Client: The site on UPF0282 protein Pars_1056 from Pyrobaculum arsenaticum mixes charged side chains, small hydrophobic surfaces and exposed backbone around a helix end. How can a nanobody satisfy all three?

Target sequence: MEILPVGEESLGVRSMCLYVETRDVRILFDAGVSLAPRRFGLPPHPRELERARSVRGEIVRLAQQADIITVSHYHRDHFTPWYPSVYMATDGETYKKVYGGKKVLMKSPADLNWSQRRRHYGLAKALQEAGAKAVYADGGEWRIGGTVIRASPPLWHGPAGSKTGRVIAFAVSDGEERLVFVPDVEGPVEPEPVAFLEEVKPTVVVVGGPPTYLGWELERALQRLTEIIDIGPHTLVLAHHLLRDLAWREKIEAVLQRAEKRGVRVATYAGLLGRKDELLEAMRRDLYAAEPAAAQPAEEGIDEGD

Starting nanobody: QVQLVESGGALVQPGGSLRLSCAASGFTFSEYAMRWYRQAPGKEREWVAGISSGGSYTSYEDSVKGRFTISRDDARNTVYLQMNSLKPEDTAVYYCAAYYYDSSGSYYDYWGQGTQVTVSS

Computed backbone of the complex, before any changes:
Amino acid sequence: MEILPVGEESLGVRSMCLYVETRDVRILFDAGVSLAPRRFGLPPHPRELERARSVRGEIVRLAQQADIITVSHYHRDHFTPWYPSVYMATDGETYKKVYGGKKVLMKSPADLNWSQRRRHYGLAKALQEAGAKAVYADGGEWRIGGTVIRASPPLWHGPAGSKTGRVIAFAVSDGEERLVFVPDVEGPVEPEPVAFLEEVKPTVVVVGGPPTYLGWELERALQRLTEIIDIGPHTLVLAHHLLRDLAWREKIEAVLQRAEKRGVRVATYAGLLGRKDELLEAMRRDLYAAEPAAAQPAEEGIDEGD
Amino acid sequence: QVQLVESGGALVQPGGSLRLSCAASGFTFSEYAMRWYRQAPGKEREWVAGISSGGSYTSYEDSVKGRFTISRDDARNTVYLQMNSLKPEDTAVYYCAAYYYDSSGSYYDYWGQGTQVTVSS
């Protein structure tokens, strides 16, 4: 099983895009990238914009190689939009290059909040126009040669009842490795993501970590991360929300110590690539202070909550 | 009583090297990003290089990338610009500046008086 990180906050953008190749299938998880339209009262810095364009270029290239593309949920950093956007580095044709003729495993529209229903409707129409073969994946299973793909039932995006709604996770097994992609569970906080992981018994876990930058109480998320470590994957990838915070390691130090004792490797996407973390959003004030930025048009209507 | 004082400007031949220094006082140096600017005769002042507070991020204008290096020494409240492979186009008055952005996106800046660099064949 080959695992290629594509986009994440450690690579300078909002994303969880991951490319996975087995002997039988090539999968691009959540082909999205975005930038926070406002952080510390500031719009994206030109270096963030440049990074989003670079990551978008890689997403397009890898999408053309992929057999299957996923949509775990309807947040803008998890799919390619059908419209031009500066902050998502798209033009009006990008979605055709990503989804054109592809099999798309996507979360069903059941139990979506209002904003996510609108995004689902728009994306479903765009996929039809691109000639994609979309399938609602919730709870499903697919066998491609020696590779098995499973989708979880809907899981909470953070605490139960959260306005952020629900996501689906994907498990991929090639007979040697078992990878589980668990986006945007914000820790996790609820027990159901851990129960899914316990059922799969993964060798590699890629999980959306807690949003430590929001100052929320972390006790439940730290407990869940300890439970994931105790399942015994050889690698735990802590991704996404926690990497919007320069102080993330200190805030989860107990989890990192547990992982070390249990022989579990903890990594970011940058760490998997042998690179230093480049937390550009968390550094936005420092970027503006060190490097002047030309005025850029603000992109209206972008949800900062994604 | 904020002061930024540049030094090290000189006349050099093309291909030569210079090191500029900027000594800071009257503010908490470690909290500020530092920048170098230059202004050639008859031209607008242009940004040359910057370094974040703490030194973890550096950035350069394209024409100086690979030739110039910005660094800082917080114990001495000093920022440096190492200039190698100098060209006649690098002739300018060089200014250091300190920048800070607060959590609301407002910024505060301080400027030095400049030091002359002349690259002459």
């Amino acid at each position: 099983m080959e695992i290629l990180p594509v986009g994440e906050e450690s690579l300078g953008v909002r994303s969880m895009c991951l490319y996975v190749e087995t002997r039988d299938v090539r999968i691009l998880f959540d082909a999205g990238v975005s930038l926070a339209p406002r952080r510390f009262g500031l719009p994206p810095h030109p270096r963030e914009l440049e990074r989003a364009r670079s990551v978008r270029g890689e997403i397009v290239r890898l999408a053309q190689q992929a057999d299957i593309i996923t949509v775990s949920h309807y947040h803008r950093d998890h799919f390619t939009p059908w419209y031009p956007s500066v902050y998502m580095a798209t033009d009006g044709e990008t979605y055709k290059k990503v989804y054109g003729g592809k099999k798309v495993l996507m979360k069903s529209p059941a139990d979506l909040n209002w904003s996510q229903r609108r995004r689902h409707y728009g994306l479903a129409k765009a996929l039809q126009e691109a000639g994609a073969k979309a399938v609602y994946a919730d709870g499903g299973e697919w066998r491609i040669g020696g590779t098995v793909i499973r989708a979880s039932p809907p899981l909470w995006h953070g605490p139960a009842g959260s306005k952020t709604g629900r996501v689906i996770a994907f498990a991929v097994s090639d007979g040697e490795e078992r990878l589980v992609f668990v986006p945007d569970v914000e820790g996790p906080v609820e027990p159901e993501p851990v129960a899914f992981l316990e059922e799969v018994k993964p060798t590699v876990v890629v999980v959306g970590g807690p949003p430590t930058y929001l100052g929320w109480e972390l006790e439940r998320a730290l407990q869940r991360l300890t439970e994931i470590i105790d399942i015994g994957p050889h690698t735990l990838v802590l991704a996404h929300h926690l990497l919007r915070d320069l102080a993330w390691r200190e805030k989860i130090e107990a989890v990192l110590q547990r992982a070390e004792k249990r022989g579990v490797r903890v990594a970011t996407y940058a760490g998997l690539l042998g690179r230093k973390d480049e937390l550009l959003e968390a550094m936005r004030r420092d970027l503006y202070a060190a490097e002047p930025a030309a005025a850029q048009p603000a992109e209206e209507g972008i949800d900062e909550g994604d | 009583q904020v002061q930024l004082v540049e030094s090290g400007g000189a006349l050099v031949q093309p291909g030569g090297s210079l090191r500029l220094s900027c000594a800071a006082s009257g503010f908490t140096f470690s909290e500020y990003a530092m920048r170098w600017y230059r202004q050639a005769p008859g031209k607008e002042r242009e940004w040359v290089a910057g370094i974040s507070s703490g030194g973890s991020y550096t950035s350069y204008e394209d024409s100086v990338k690979g030739r110039f290096t910005i660094s800082r020494d917080d114990a001495r409240n000093t920022v440096y610009l190492q200039m190698n492979s100098l060209k006649p186009e690098d002739t300018a008055v060089y200014y250091c500046a300190a920048y800070y952005y607060d959590s609301s996106g407002s910024y505060y800046d301080y400027w030095g008086q400049g030091t002359q660099v002349t690259v002459s064949s």

Consultant: All structures and outcomes here are computed predictions, plausible but unverified by measurement. Numbering runs sequentially along each chain, without an antibody scheme.

Client: The first trial is Y100R in CDR3, where binder Tyr100 has no stable target contact. Does it improve predicted binding?

Consultant: No, it's roughly neutral. Arginine finds no partner either, which probably explains why.

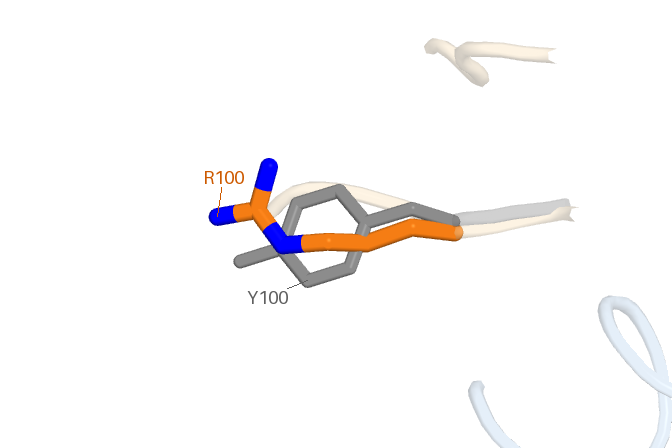
Y100R, with no target residue near enough to draw; close-ups show old side chains gray, new ones orange and target residues blue. Dashes in these pictures mark polar contacts in a single prediction; only those that persist from model to model count as bonds in the text.

Client: In CDR3, Asp102 and Ser103 graze target Phe40 and Arg285, and the serine also target Gly41. Does D102I/S103A give better affinity than the current lead?

Consultant: No, predicted affinity is about equal. Both new residues merely brush target Phe40, while binder Arg35 and Tyr101 stop packing against target Ala290 and Leu42, respectively. The added hydrophobic surface apparently finds little to cover.

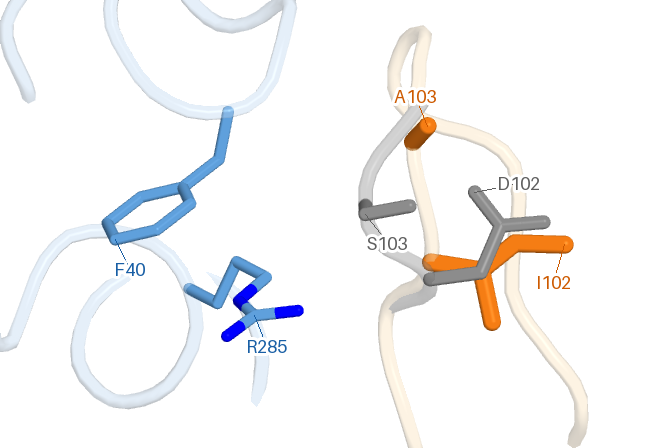
D102I/S103A with target Phe40 and Arg285.

Client: CDR1 Ala33 rests against target Ala289 and Ala290, while binder Tyr100 lacks a partner. Does A33S/Y100T make it bind better?

Consultant: No, modelled binding stays about the same. Serine keeps both contacts, probably because it is also small, and threonine just reaches target Ala289.

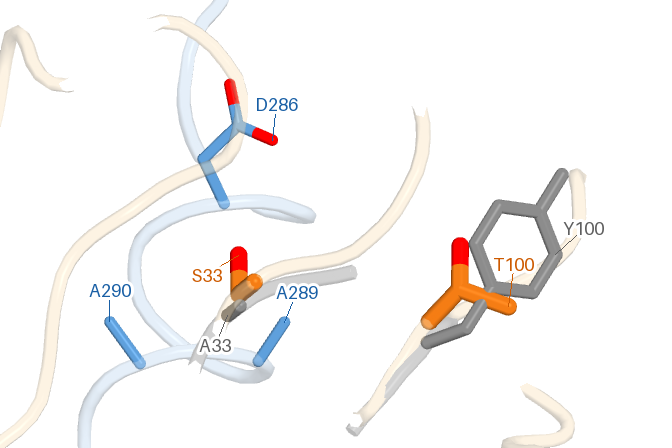
A33S/Y100T with target Asp286, Ala289 and Ala290.

Client: Does Y100V, at that same noncontacting tyrosine, hurt binding?

Consultant: Yes, predicted binding suffers badly, and no reliable pose emerges. The contacts don't explain this, since arginine and the similarly shaped threonine are tolerated.

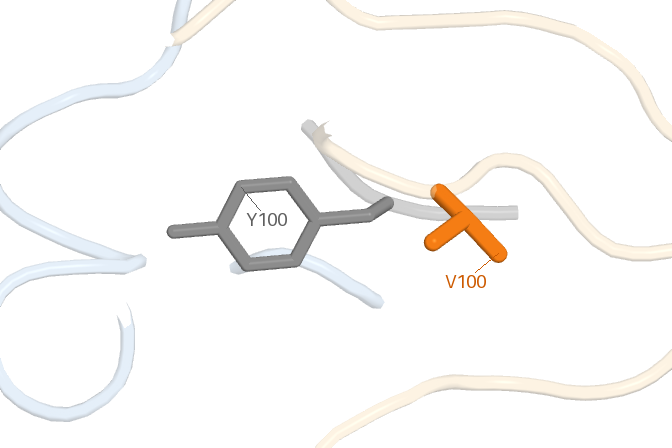
Y100V, with the old binder overlaid on the new pose.

Client: CDR3 Tyr107, like Tyr100, has no lasting target contact. Where does Y100R/Y107W land relative to the current lead?

Consultant: Far below it in the predictions, with no dependable placement. Y100R alone is neutral, so suspicion falls on tryptophan or the combination, perhaps through altered loop shape.

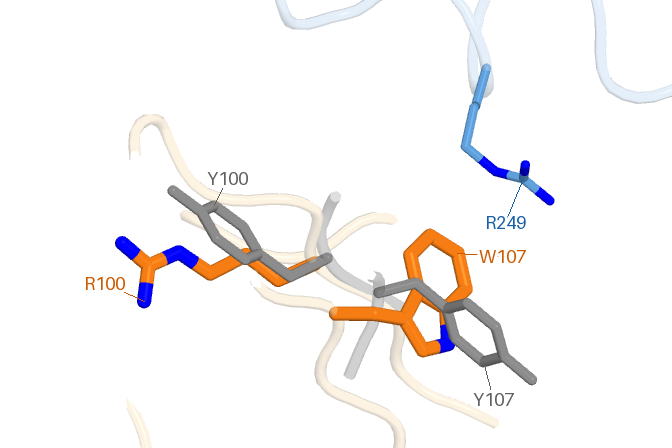
Y100R/Y107W with target Arg249, the old binder overlaid on the new pose.

Client: Y100R/S103Y changes the noncontacting tyrosine and the serine that skims target Phe40, Gly41 and Arg285. Does it improve binding?

Consultant: Yes, predicted binding improves, making this the current lead. Binder Tyr103 packs against target Phe40 and Arg285 and hydrogen-bonds to the latter. With Y100R neutral alone and still contactless, the gain likely comes from tyrosine's reach and broad ring.

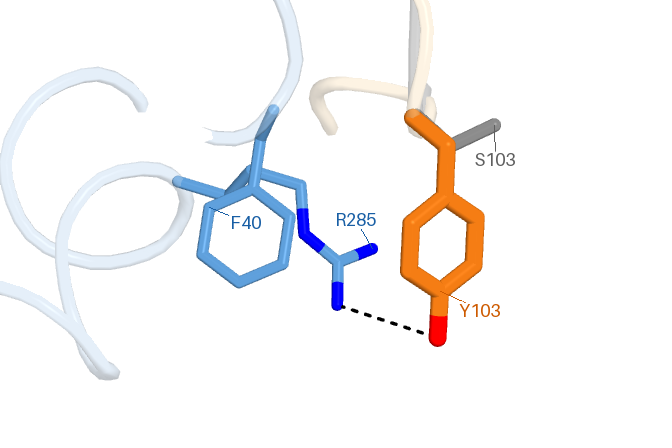
S103Y with target Phe40 and Arg285.

Client: CDR2 Tyr57 lies against target Met283, Leu287 and Ala290 and hydrogen-bonds to target Glu291. Binder Tyr99 meets target Ala289; binder Tyr101 covers target Leu42, Arg285, Tyr288 and Ala289; binder Ser104 grazes target Phe40 and Gly41. Does Y57Q/Y99F/Y101W/S104N give better affinity?

Consultant: No, predicted affinity is much poorer and the pose uncertain. Changing three interface tyrosines plausibly spoils the fit around the helix, but no single substitution can be blamed.

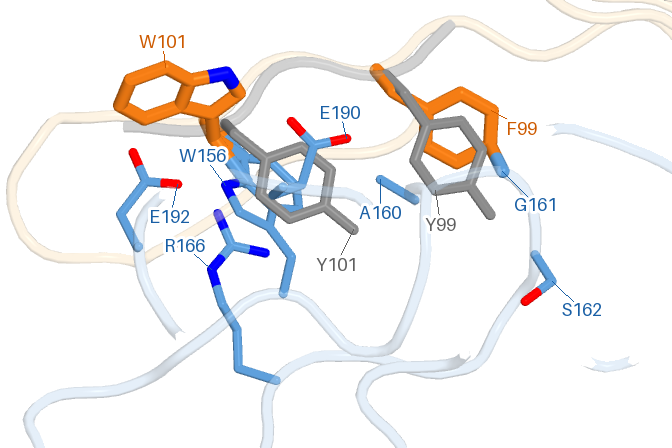
Y99F/Y101W with target Trp156, Arg166 and Glu190 among others, the old binder overlaid on the new pose.

Client: CDR2 Ser53 hydrogen-bonds to target Asp286, and binder Tyr103 engages target Phe40 and Arg285. Framework Lys65 and CDR3 Arg100 and Ser106 lack stable contacts. Does S53R/K65R/R100Y/Y103E/S106T make it bind better?

Consultant: Yes, computed binding goes up, and this becomes the current lead. Binder Arg53 packs against target Asp286 and forms a salt bridge with it, despite the nearby positive charge of target Arg285. Binder Glu103 only brushes target Phe40, Gly41 and Arg285, and the restored Tyr100 grazes that arginine. The bridge may outweigh the lost ring packing, though nothing isolates it.

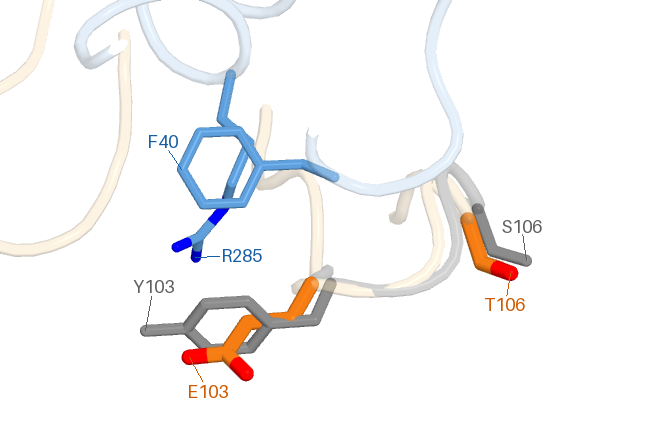
Y103E/S106T with target Phe40 and Arg285.

Client: Binder Tyr100 now grazes target Arg285, while framework Arg65 and CDR3 Tyr108 lack partners. Does R65K/Y100W/Y108F hurt binding?

Consultant: Yes, it is predicted to hurt. Tryptophan only skims target Ala289, and binder Arg53 loses its packing against target Asp286. That indirect loss may contribute.

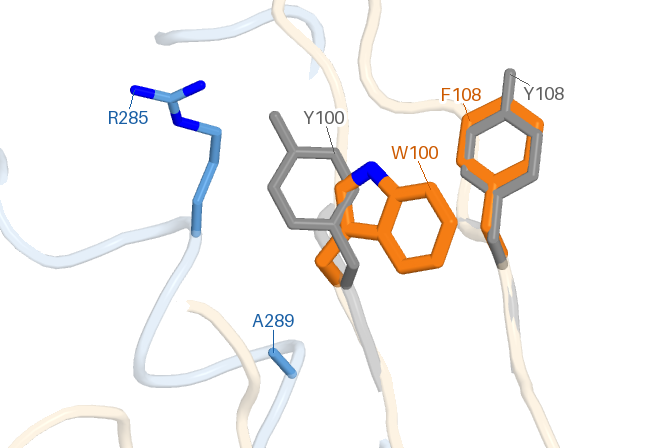
Y100W/Y108F with target Arg285 and Ala289.

Client: Binder Ala33 sits against target Ala289 and Ala290, CDR2 Ser56 brushes target Met283, and framework Glu61 and Arg65 have no lasting contacts. Where does A33G/S56T/E61A/R65K land?

Consultant: On par in the predictions, so the current lead stays. Glycine only grazes target Ala289, threonine still brushes target Met283, and binder Ser52 gains packing against target Asp286. Loss and gain may cancel.

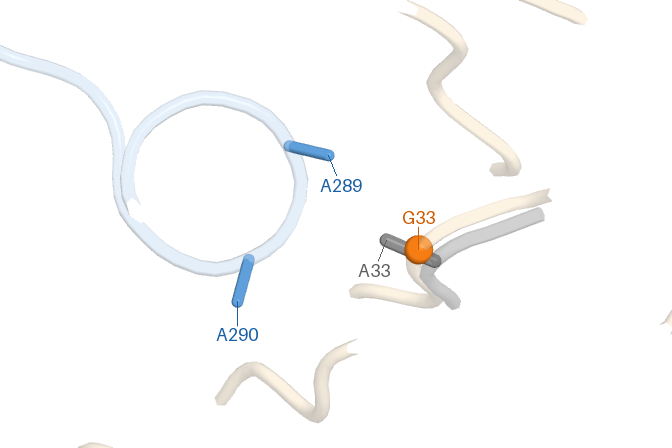
A33G with target Ala289 and Ala290.

Client: A33G/S56T/S104T repeats two of those substitutions and alters the CDR3 serine lightly touching target Phe40 and Gly41. Does it improve binding?

Consultant: No, modelled binding is far worse, with no trustworthy pose. S104T is the suspect, though not isolated. Its branching might disturb neighbouring Gly105, whose backbone hydrogen-bonds to that of target Phe40.

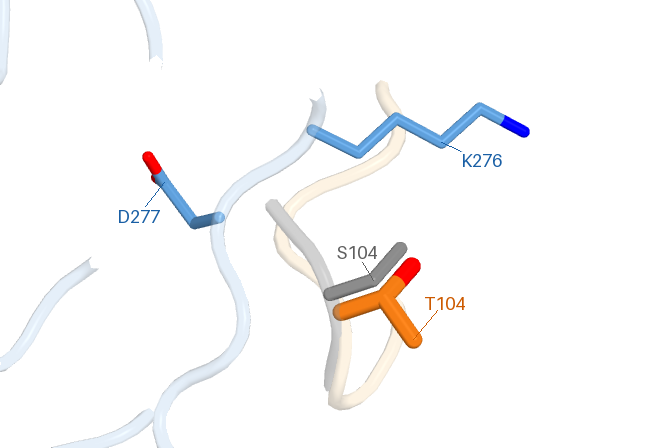
S104T with target Lys276 and Asp277, the old binder overlaid on the new pose.

Client: A33G/S56T/D62R/R65K/T106K combines the same pair with changes at binder Asp62, Arg65 and Thr106, all without stable contacts. Does it give better affinity?

Consultant: Yes, slightly better predicted affinity, making it the current lead. Binder Gly33 and Thr56 graze target Ala289 and Met283, respectively, and binder Ser52 again meets target Asp286. The other three find no partners, so contacts don't explain the edge over the similar, neutral variant.

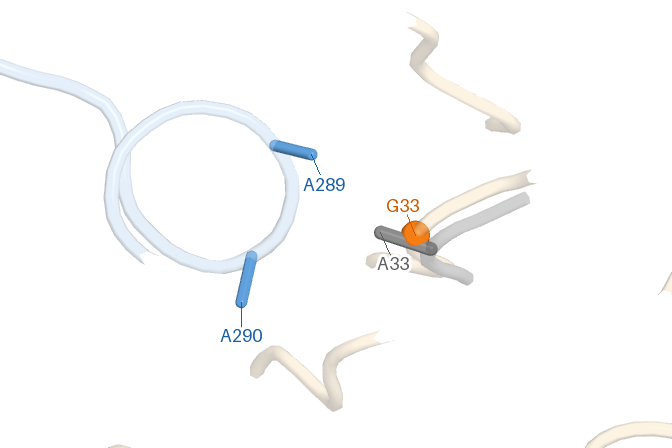
A33G beside target Ala289 and Ala290.

Client: Neither CDR2 Thr58 nor framework Glu61 holds a target contact. Does T58K/E61A make it bind better?

Consultant: No, expected binding stays about the same, and neither is kept. Both positions remain unengaged. Binder Glu103 gains a salt bridge to target Arg285, without evident net benefit.

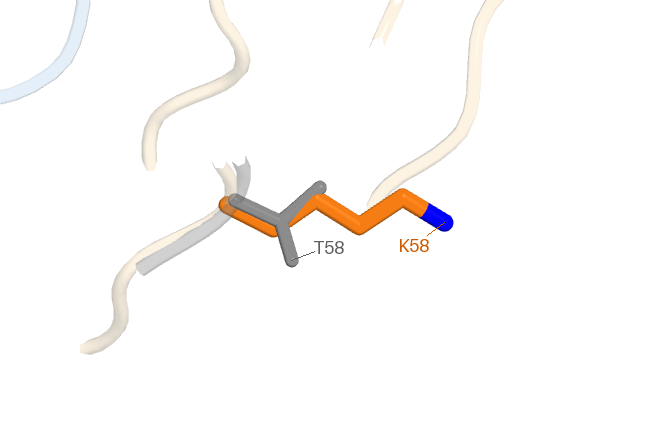
T58K, with no target residue near enough to draw.

Client: Framework Glu61, Arg62 and Lys65 also lack target partners. Does E61K/R62D/K65R hurt binding?

Consultant: Yes, predicted binding slips slightly. The replacements make no stable contacts, while binder Tyr101 gains a backbone hydrogen bond with target Arg285, leaving the dip unexplained.

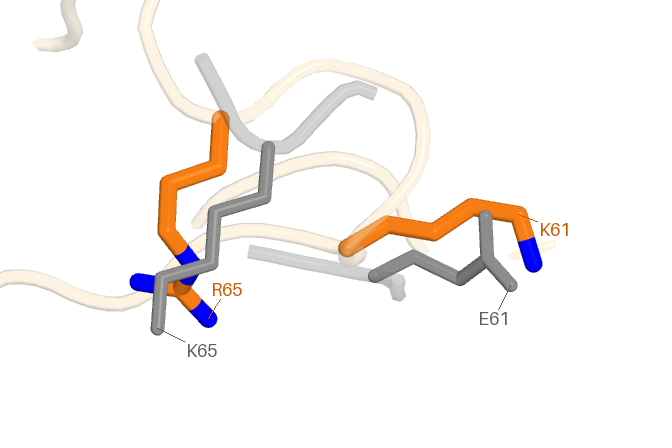
E61K/K65R, with no target residue near enough to draw.

Client: Binder Arg53 forms a salt bridge with target Asp286, close to target Arg285. Where does R53H land?

Consultant: On par in the predictions, so arginine stays. Histidine hydrogen-bonds to target Asp286, and relief from charge repulsion may offset the lost bridge.

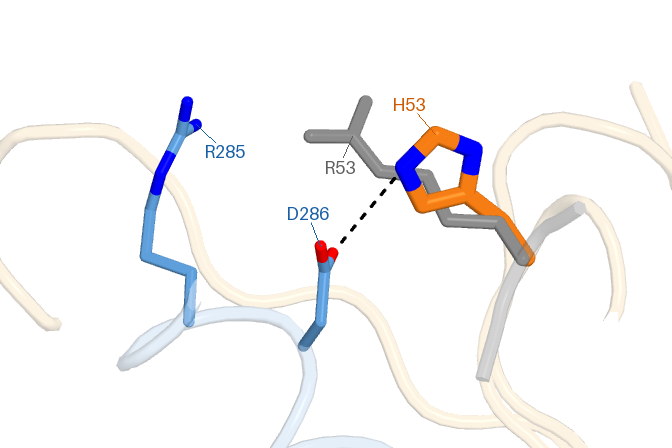
R53H with target Arg285 and Asp286.

Client: Which design is best overall?

Consultant: The one carrying A33G/S53R/S56T/D62R/S103E/S106K, predicted to bind far better than the start: QVQLVESGGALVQPGGSLRLSCAASGFTFSEYGMRWYRQAPGKEREWVAGISRGGTYTSYERSVKGRFTISRDDARNTVYLQMNSLKPEDTAVYYCAAYYYDESGKYYDYWGQGTQVTVSS

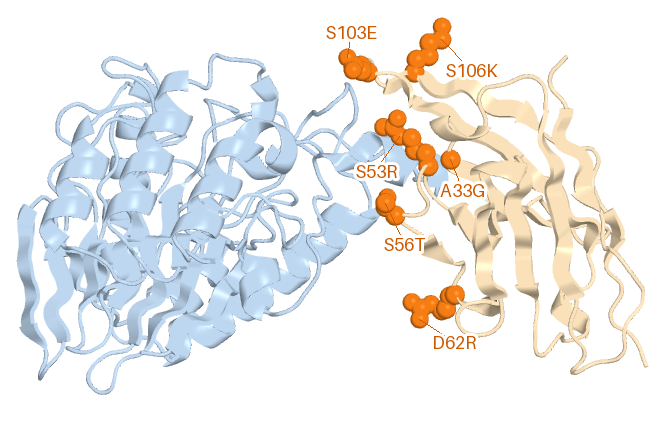
The final complex, target pale blue and binder pale orange, with side chains that differ from the start as orange spheres.

Client: What does this target want from a binder?

Consultant: The predictions favor hydrogen-bond donors at the helix end: binder Arg35 and Trp47 meet the backbone of target Tyr288 through Ala290. They favor keeping binder Tyr57, Tyr99 and Tyr101 against the helix, hydroxyls at 57 and 59 for target Glu291, and binder Gly105 for the backbone of target Phe40.

Binder position 53 suits a partner for target Asp286, with arginine and histidine comparable. Small residues all fit at 33. Tyrosine appears helpful at 103, although the best design carries glutamate.

Avoid changing the interface tyrosines together, and be wary of valine or tryptophan at 100, tryptophan at 107 and replacements for Ser104. Only the valine is tested alone, but CDR3 residues with little target contact can still matter greatly to predicted binding.